# Side-chain changes in a minibinder against a bacterial lysozyme

The target was a lysozyme from Pseudomonadota, possibly one domain of a larger protein. The site lay on a mostly helical surface towards its C-terminus and was faced by a 65-residue, three-helix minibinder.

Target sequence: MKAEDLIRHHEGFRSRPYRCTAGKLTIGYGRNIEDNGITRDEAEQLLANDVYDCRQVLIRNLLFWDQLDRVRQTVLVDMCFNLGWPKFSQFRKMINALALRDFSLAAKEMLESRWAKQVPNRAGRLIKMMATGEWPEDIERD

Starting binder: DEDDEDDEDYEDDLEYLLAPFRRFEASGGGGDEPGEEFIRAGQRILKSMSTERAERFLADLFARR

Computed backbone of the complex, before any changes:
């Protein structure tokens, strides 16, 4: 028996935040996130998992996914990550335009959305990427 | 009579929406991000356009440098 086995048994698993007996915001197997947070490595793993989940949802629901270039695929992953699938799926006119590879029409639908007003700097970047198929120049890689 | 608003208002609107991007490029990326001005003005300008006109407008906008 490893310490992990005993701790899993004693702490139990909670996928949603809760207050421990000391009143601290806690998640998982007793991780006090209020005082300790998460590490950079943990955050990178969460990001990878969340990007993977977004991509899989897009692949399953968009029949034309494999026919899009990587720039436009990245736009959709970023949007789905930001909105969540339920809200992303409501962009029916944008999705229909993408099925026809009408990227200017897709960009127009993105521009006219309430989402664009709520996150204008993000939306502006994504709209330009959608319309041009070009990567943004102002974002560092790595 | 082909004195279409496309000749004057269209070009003025294109230049108006390009301006925040051009200022950001001229600043080397250190100036104000263009998105807030672009979205606000773009939503206002496209509001009165047909879908076909708006589609052409955006294609023209991003084809310019």
């Amino acid at each position: 028996m490893k310490a992990e086995d005993l701790i899993r048994h004693h702490e139990g698993f909670r996928s949603r935040p809760y207050r421990c007996t000391a009143g601290k915001l806690t998640i998982g197997y007793g991780r006090n996130i209020e005082d300790n947070g998460i590490t950079r490595d943990e955050a990178e793993q969460l990001l990878a998992n969340d990007v993977y989940d977004c991509r899989q949802v897009l692949i399953r629901n968009l029949l034309f996914w494999d026919q899009l270039d990587r720039v436009r695929q990245t736009v959709l992953v970023d949007m789905c990550f930001n909105l969540g699938w339920p809200k992303f799926s409501q962009f029916r006119k944008m999705i229909n335009a993408l099925a026809l590879r009408d990227f200017s029409l897709a960009a127009k639908e993105m521009l006219e959305s309430r989402w664009a007003k709520q996150v204008p700097n993000r939306a502006g970047r994504l709209i330009k990427m959608m319309a041009t198929g070009e990567w943004p120049e102002d974002i560092e890689r790595d | 009579d082909e004195d279409d608003e496309d000749d004057e208002d269209y070009e003025d609107d294109l230049e108006y929406l390009l301006a925040p991007f051009r200022r950001f490029e001229a600043s080397g990326g250190g100036g104000d991000e263009p998105g807030e001005e672009f979205i606000r003005a773009g939503q206002r300008i496209l509001k009165s356009m047909s879908t076909e006109r708006a589609e052409r407008f955006l294609a023209d906008l991003f084809a310019r440098r």

All complexes were modelled, and every binding outcome was predicted from them rather than measured. Each step changed the parent sequence, meaning the best binder up to that point, and was judged against it.

## Glycine 35 to arginine and leucine 58 to isoleucine

This pair was predicted to be severely detrimental. In the parent, the backbone of Gly35 in helix 2 hydrogen-bonded to target Asn121, while Leu58 in helix 3 rested against target Ala107, Lys108 and Leu111. The variant could not be placed reliably, so the loss could not be assigned to either change.

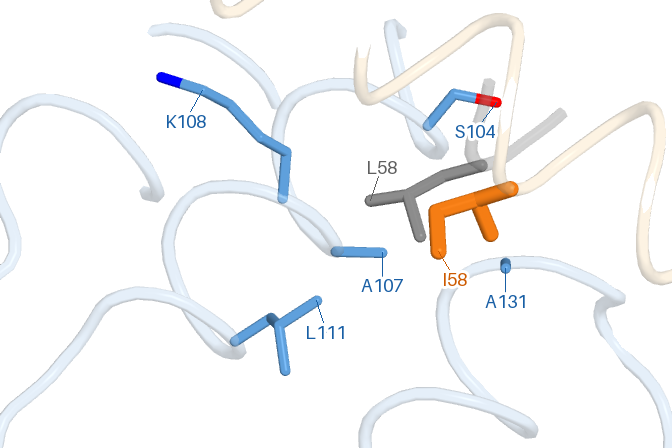
Leucine 58 to isoleucine overlaid on the parent pose, with the old side chain gray, the new one orange and target residues, including Ala107, Lys108 and Leu111, blue. In every panel, a dashed line is a polar contact in that particular model; the text counts only contacts that most of the models share.

## Glutamate 25 to isoleucine

The isoleucine variant lost much of its predicted affinity. Glu25 in helix 1 had only grazed target Lys128, yet no dependable binding mode remained. Losing a negative charge near that lysine may have mattered, although so slight a contact hardly explained the effect.

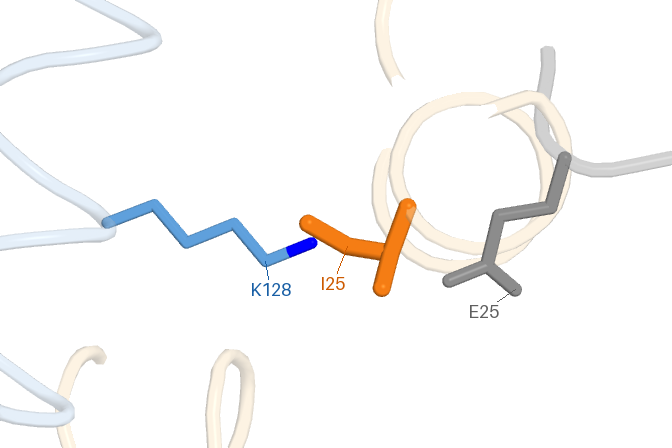
Glutamate 25 to isoleucine overlaid on the parent pose beside target Lys128.

## Glutamate 55 to alanine

With alanine at this helix 3 position, the modelled interaction was favoured, and the variant became the parent sequence. Glu55 had lain against target Ser104 and Leu105, close to the negative charge of target Asp102. Alanine kept the packing and probably relieved the repulsion. Binder Ile39 and Leu46 also gained contact with target Leu111.

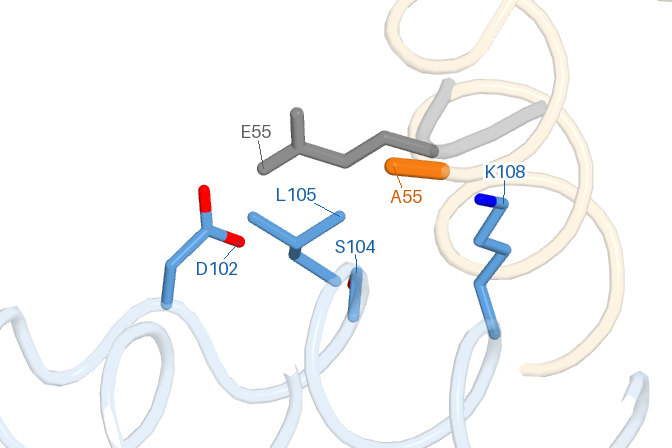
Glutamate 55 to alanine near target Asp102, Ser104 and Leu105.

## Glutamine 43 to tryptophan

This change in helix 2 was predicted to reduce affinity. Gln43 had hydrogen-bonded to the target backbone at Leu111 and Ser113. Tryptophan touched more of the surface but kept only the bond to Leu111, and binder Ile39 and Leu58 lost contact with that leucine. The bulky ring apparently fitted less well than the amide, which can both donate and accept hydrogen bonds.

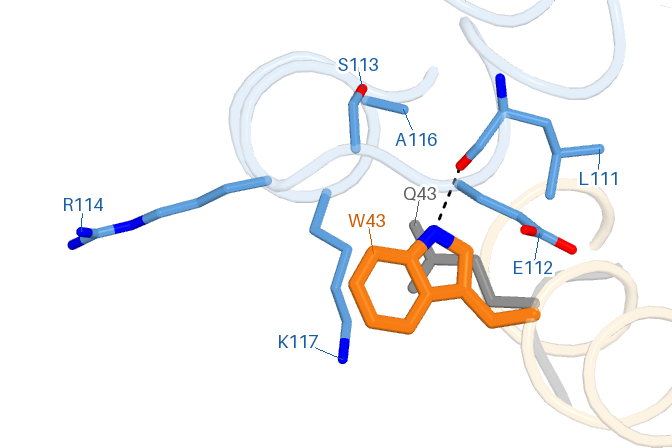
Glutamine 43 to tryptophan beside target Leu111, Glu112, Ser113 and Lys117.

## Phenylalanine 21 to tryptophan

In this variant, the computed interaction was essentially preserved. Phe21 in helix 1 had no consistent partner, whereas tryptophan reached target Gly124 and Lys128, and binder Glu25 formed a salt bridge with that lysine. The added contacts brought no clear advantage, and phenylalanine was retained.

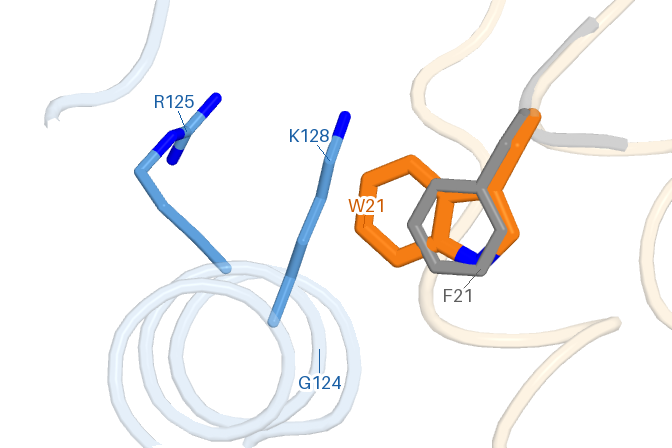
Phenylalanine 21 to tryptophan near target Gly124, Arg125 and Lys128.

## Glycine 29 to tyrosine and proline 34 to leucine

The pair was predicted to be beneficial, and both changes were carried forward. In the loop where Gly29 had made no lasting contact, tyrosine lay against target Gly124 and Arg125. In helix 2, leucine gave up proline's faint contact with target Asn121.

Nearby, binder Phe24 gained contact with target Asn121 and Gly124, and binder Glu25 paired with target Lys128. Binder Glu33 lost its contact with target Asn121 and its salt bridge to target Arg125, and binder Phe38 left target Gly124. The new aromatic packing was a plausible source of the gain, but neither change was tested alone.

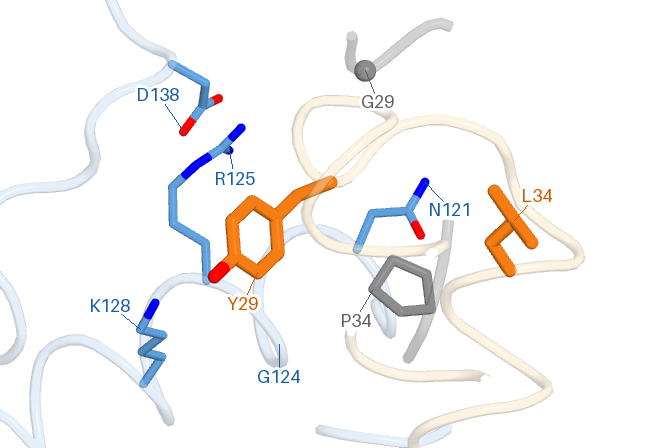
Glycine 29 to tyrosine and proline 34 to leucine, with the old binder overlaid on the new pose near target Asn121, Gly124 and Arg125.

## Glutamate 36 to methionine

The methionine variant kept roughly the same predicted affinity and was not adopted. Both side chains reached target Pro120 from helix 2, and methionine also met target Lys117, suggesting that a negative charge was dispensable here.

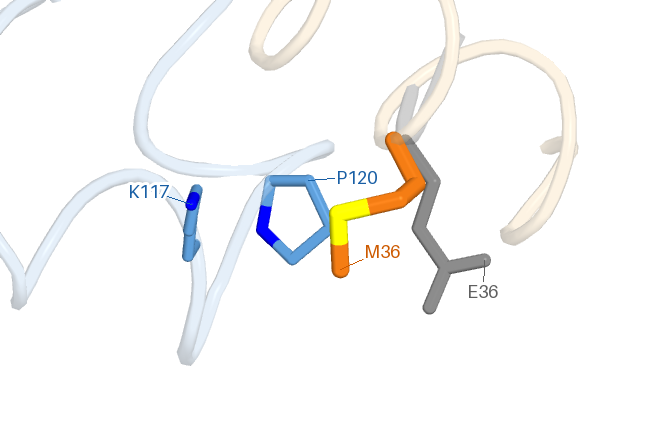
Glutamate 36 to methionine beside target Lys117 and Pro120.

## Threonine 51 to isoleucine

With isoleucine at this position in helix 3, modelled binding was disfavoured. Both residues merely brushed target Leu105 and Lys108, so the contacts did not explain the loss.

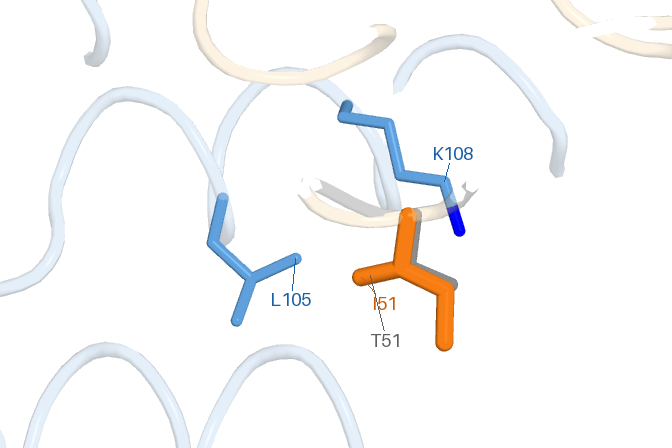
Threonine 51 to isoleucine near target Leu105 and Lys108.

## Threonine 51 to serine

Serine was predicted to preserve affinity. It formed a hydrogen bond to target Lys108, and binder Tyr29 reached target Asp138, but threonine stayed in the parent sequence. Together with the preceding step, this suggested that a small hydroxyl-bearing residue suited this edge of the interface better than a larger hydrophobic one.

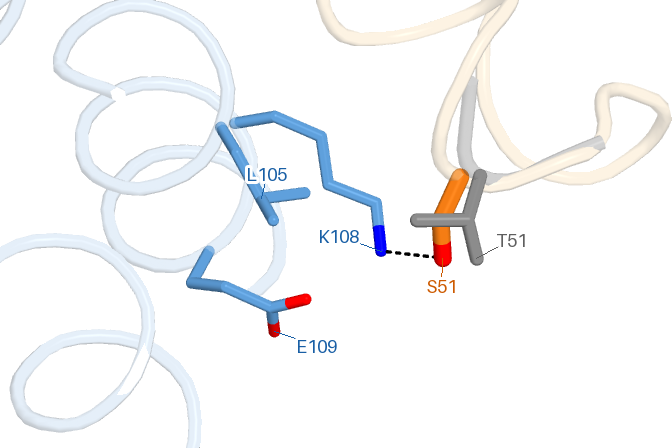
Threonine 51 to serine near target Leu105, Lys108 and Glu109.

## Arginine 65 to tryptophan

In this variant, the predicted interaction was greatly weakened. The binder's terminal arginine had formed a salt bridge with target Glu134, whereas the uncharged tryptophan lay against target Lys128. That packing was probably a poor substitute for the charge attraction.

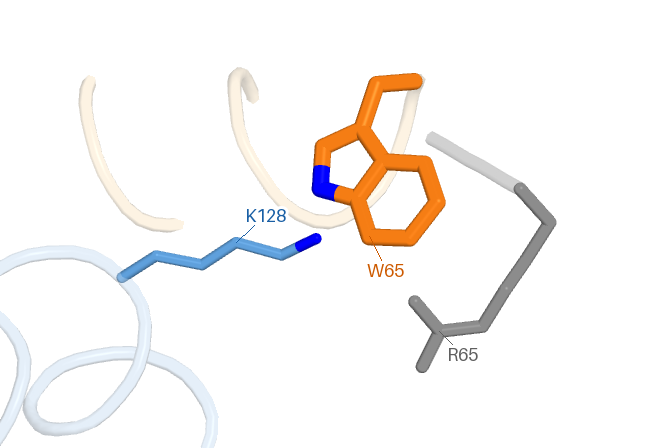
Arginine 65 to tryptophan beside target Lys128, with the old binder overlaid on the new pose.

## Lysine 47 to histidine

This change was computed to be inconsequential and was not kept. Either residue in helix 2 made only marginal contact with target Glu112, consistent with a peripheral role.

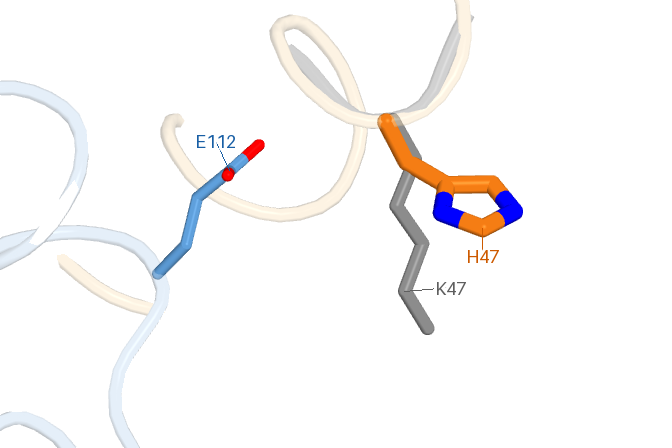
Lysine 47 to histidine near target Glu112.

## Aspartate 32 to serine

The serine variant retained its predicted affinity without displacing the parent. The hydrogen bond from Asp32 in helix 2 to target Asn121 disappeared, but the backbones of binder Tyr29 and Gly30 bonded to that asparagine instead, perhaps compensating.

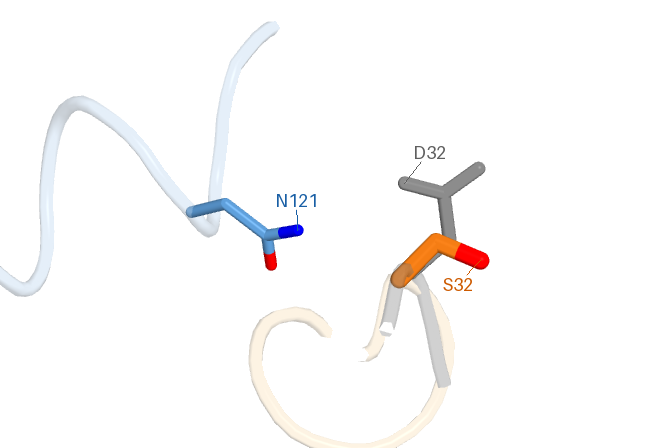
Aspartate 32 to serine beside target Asn121.

## Isoleucine 39 to lysine

With lysine here, modelled binding was strongly disfavoured. Ile39 in helix 2 had nestled among target Leu111, Ala116, Lys117 and Pro120, and the variant yielded no trustworthy arrangement of the complex. Burying a positive charge in this largely nonpolar patch, beside another lysine, was probably too costly.

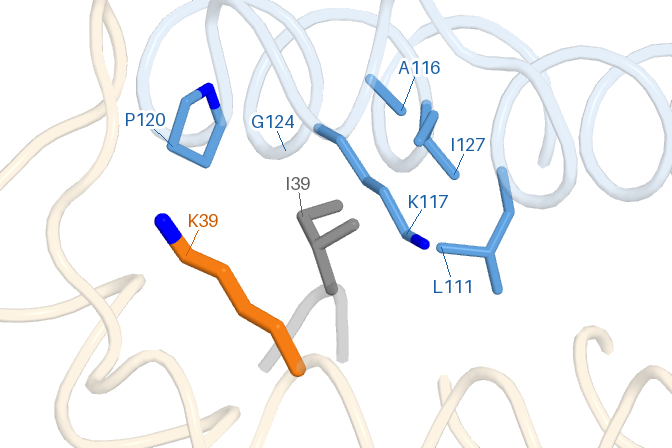
Isoleucine 39 to lysine overlaid on the parent pose among target Leu111, Ala116, Lys117 and Pro120.

## Proline 20 to valine

Valine was predicted to enhance affinity and entered the parent sequence. Neither residue made steady contact with the target. However, binder Tyr29 gained a backbone hydrogen bond to target Asn121 and contact with target Asp138, while binder Phe38 returned to target Gly124. Because proline lacks the amide hydrogen used in helical bonding, its replacement may have regularised helix 1 and improved the fit indirectly.

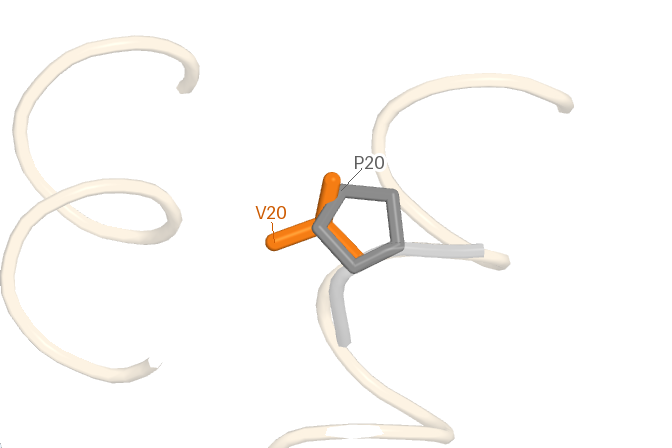
Proline 20 to valine, with no target residue near enough to be drawn.

## Glutamate 36 to aspartate

In the aspartate variant, the predicted interaction was preserved, and glutamate remained. The shorter side chain lost its packing against target Pro120, only skimming it and target Lys117. As with methionine, the position appeared tolerant.

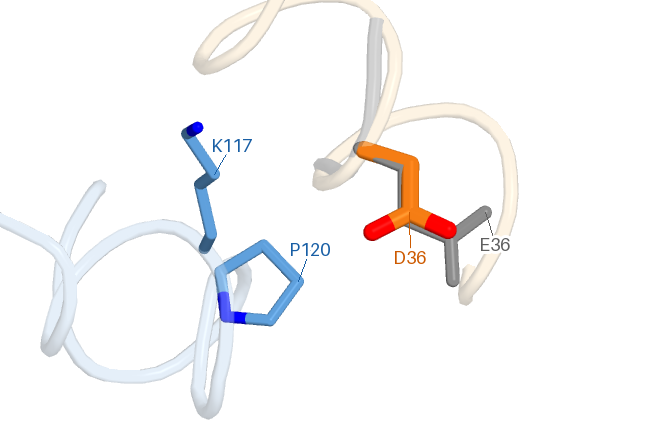
Glutamate 36 to aspartate near target Lys117 and Pro120.

## Glycine 28 to glutamate and leucine 58 to tryptophan

Together, these changes were predicted to be detrimental. In the binder loop, Glu28 kept glycine's backbone hydrogen bond to target Arg125 but brought a negative charge against target Asp138. Binder Trp58 bonded to the backbone of target Ser104 and spread onto target Ile127 and Ala131, leaving target Lys108.

Although helix 2 gained some packing, binder Ala55 lost contact with target Ser104 and Leu105, as did binder Phe62 with target Ile127. Repulsion, crowding of helix 3 or both could have been responsible.

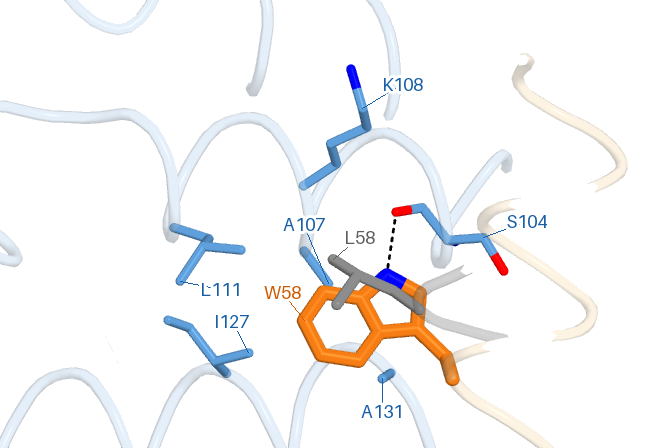
Leucine 58 to tryptophan among target Ser104, Ala107, Leu111, Ile127 and Ala131.

## Leucine 61 to valine

The valine variant kept about the same computed affinity and was not carried forward. Neither side chain consistently engaged the target from this position in helix 3.

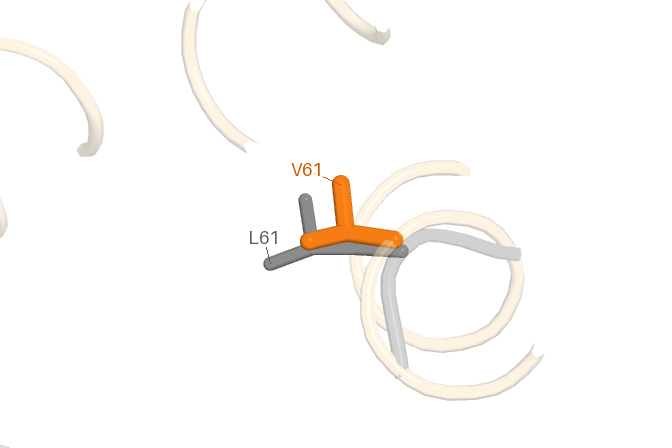
Leucine 61 to valine, with no target residue close enough to show.

## Phenylalanine 62 to valine

With valine at position 62, predicted binding was disfavoured. From helix 3, phenylalanine had spanned target Ile127, Lys128, Ala131 and Thr132. Valine reached only the latter two, probably leaving the patch underfilled. Binder Tyr29 also lost its contacts with target Asn121 and Asp138.

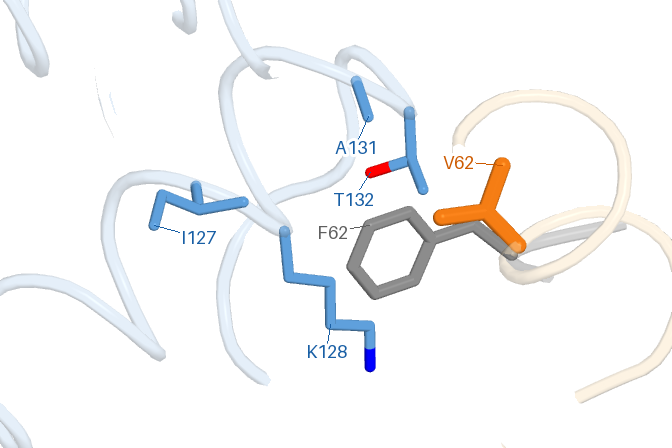
Phenylalanine 62 to valine beside target Ile127, Lys128, Ala131 and Thr132.

## The resulting design

The best design combined proline 20 to valine, glycine 29 to tyrosine, proline 34 to leucine and glutamate 55 to alanine. It was predicted to bind far better than the starting binder, and its interface was modelled with confidence.

Final binder: DEDDEDDEDYEDDLEYLLAVFRRFEASGYGGDELGEEFIRAGQRILKSMSTERAARFLADLFARR

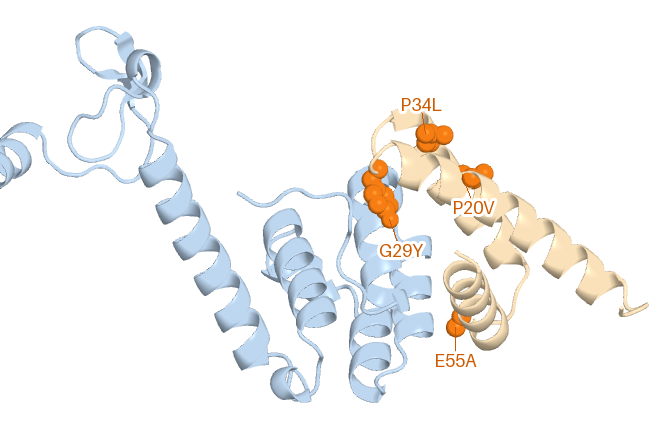
The final complex, with the target pale blue, the binder pale orange and side chains that differ from the start shown as orange spheres.

## What the predictions favoured

The predictions favoured a hydrophobic centre, with binder Ile39, Leu46 and Leu58 around target Leu111, and the large ring of binder Phe62 reaching target Ile127. Beside it, the amide of binder Gln43 bonded to the target backbone. Binder Phe24, Gly28 and Tyr29 covered target Asn121, Gly124 and Arg125, although the tyrosine's benefit was seen only together with Leu34 of the binder.

At the binder's margins, the models preferred a small neutral residue at 55, threonine or serine at 51, glutamate at 25 facing target Lys128, and valine over proline at 20. Arginine was strongly preferred to tryptophan at 65, though the reason remained uncertain, since in the final model it lay against target Lys128 without its earlier salt bridge. Binder positions 21, 32, 36, 47 and 61 tolerated the changes tried.

The features to avoid were a positive charge at 39, an acidic residue near target Asp102, a bulky ring at 43, a small side chain at 62, and hydrophobic replacements at 25, 51 and 65. Both variants that replaced binder Leu58 also lost predicted affinity, so leucine remained the cautious choice, although each carried a second change.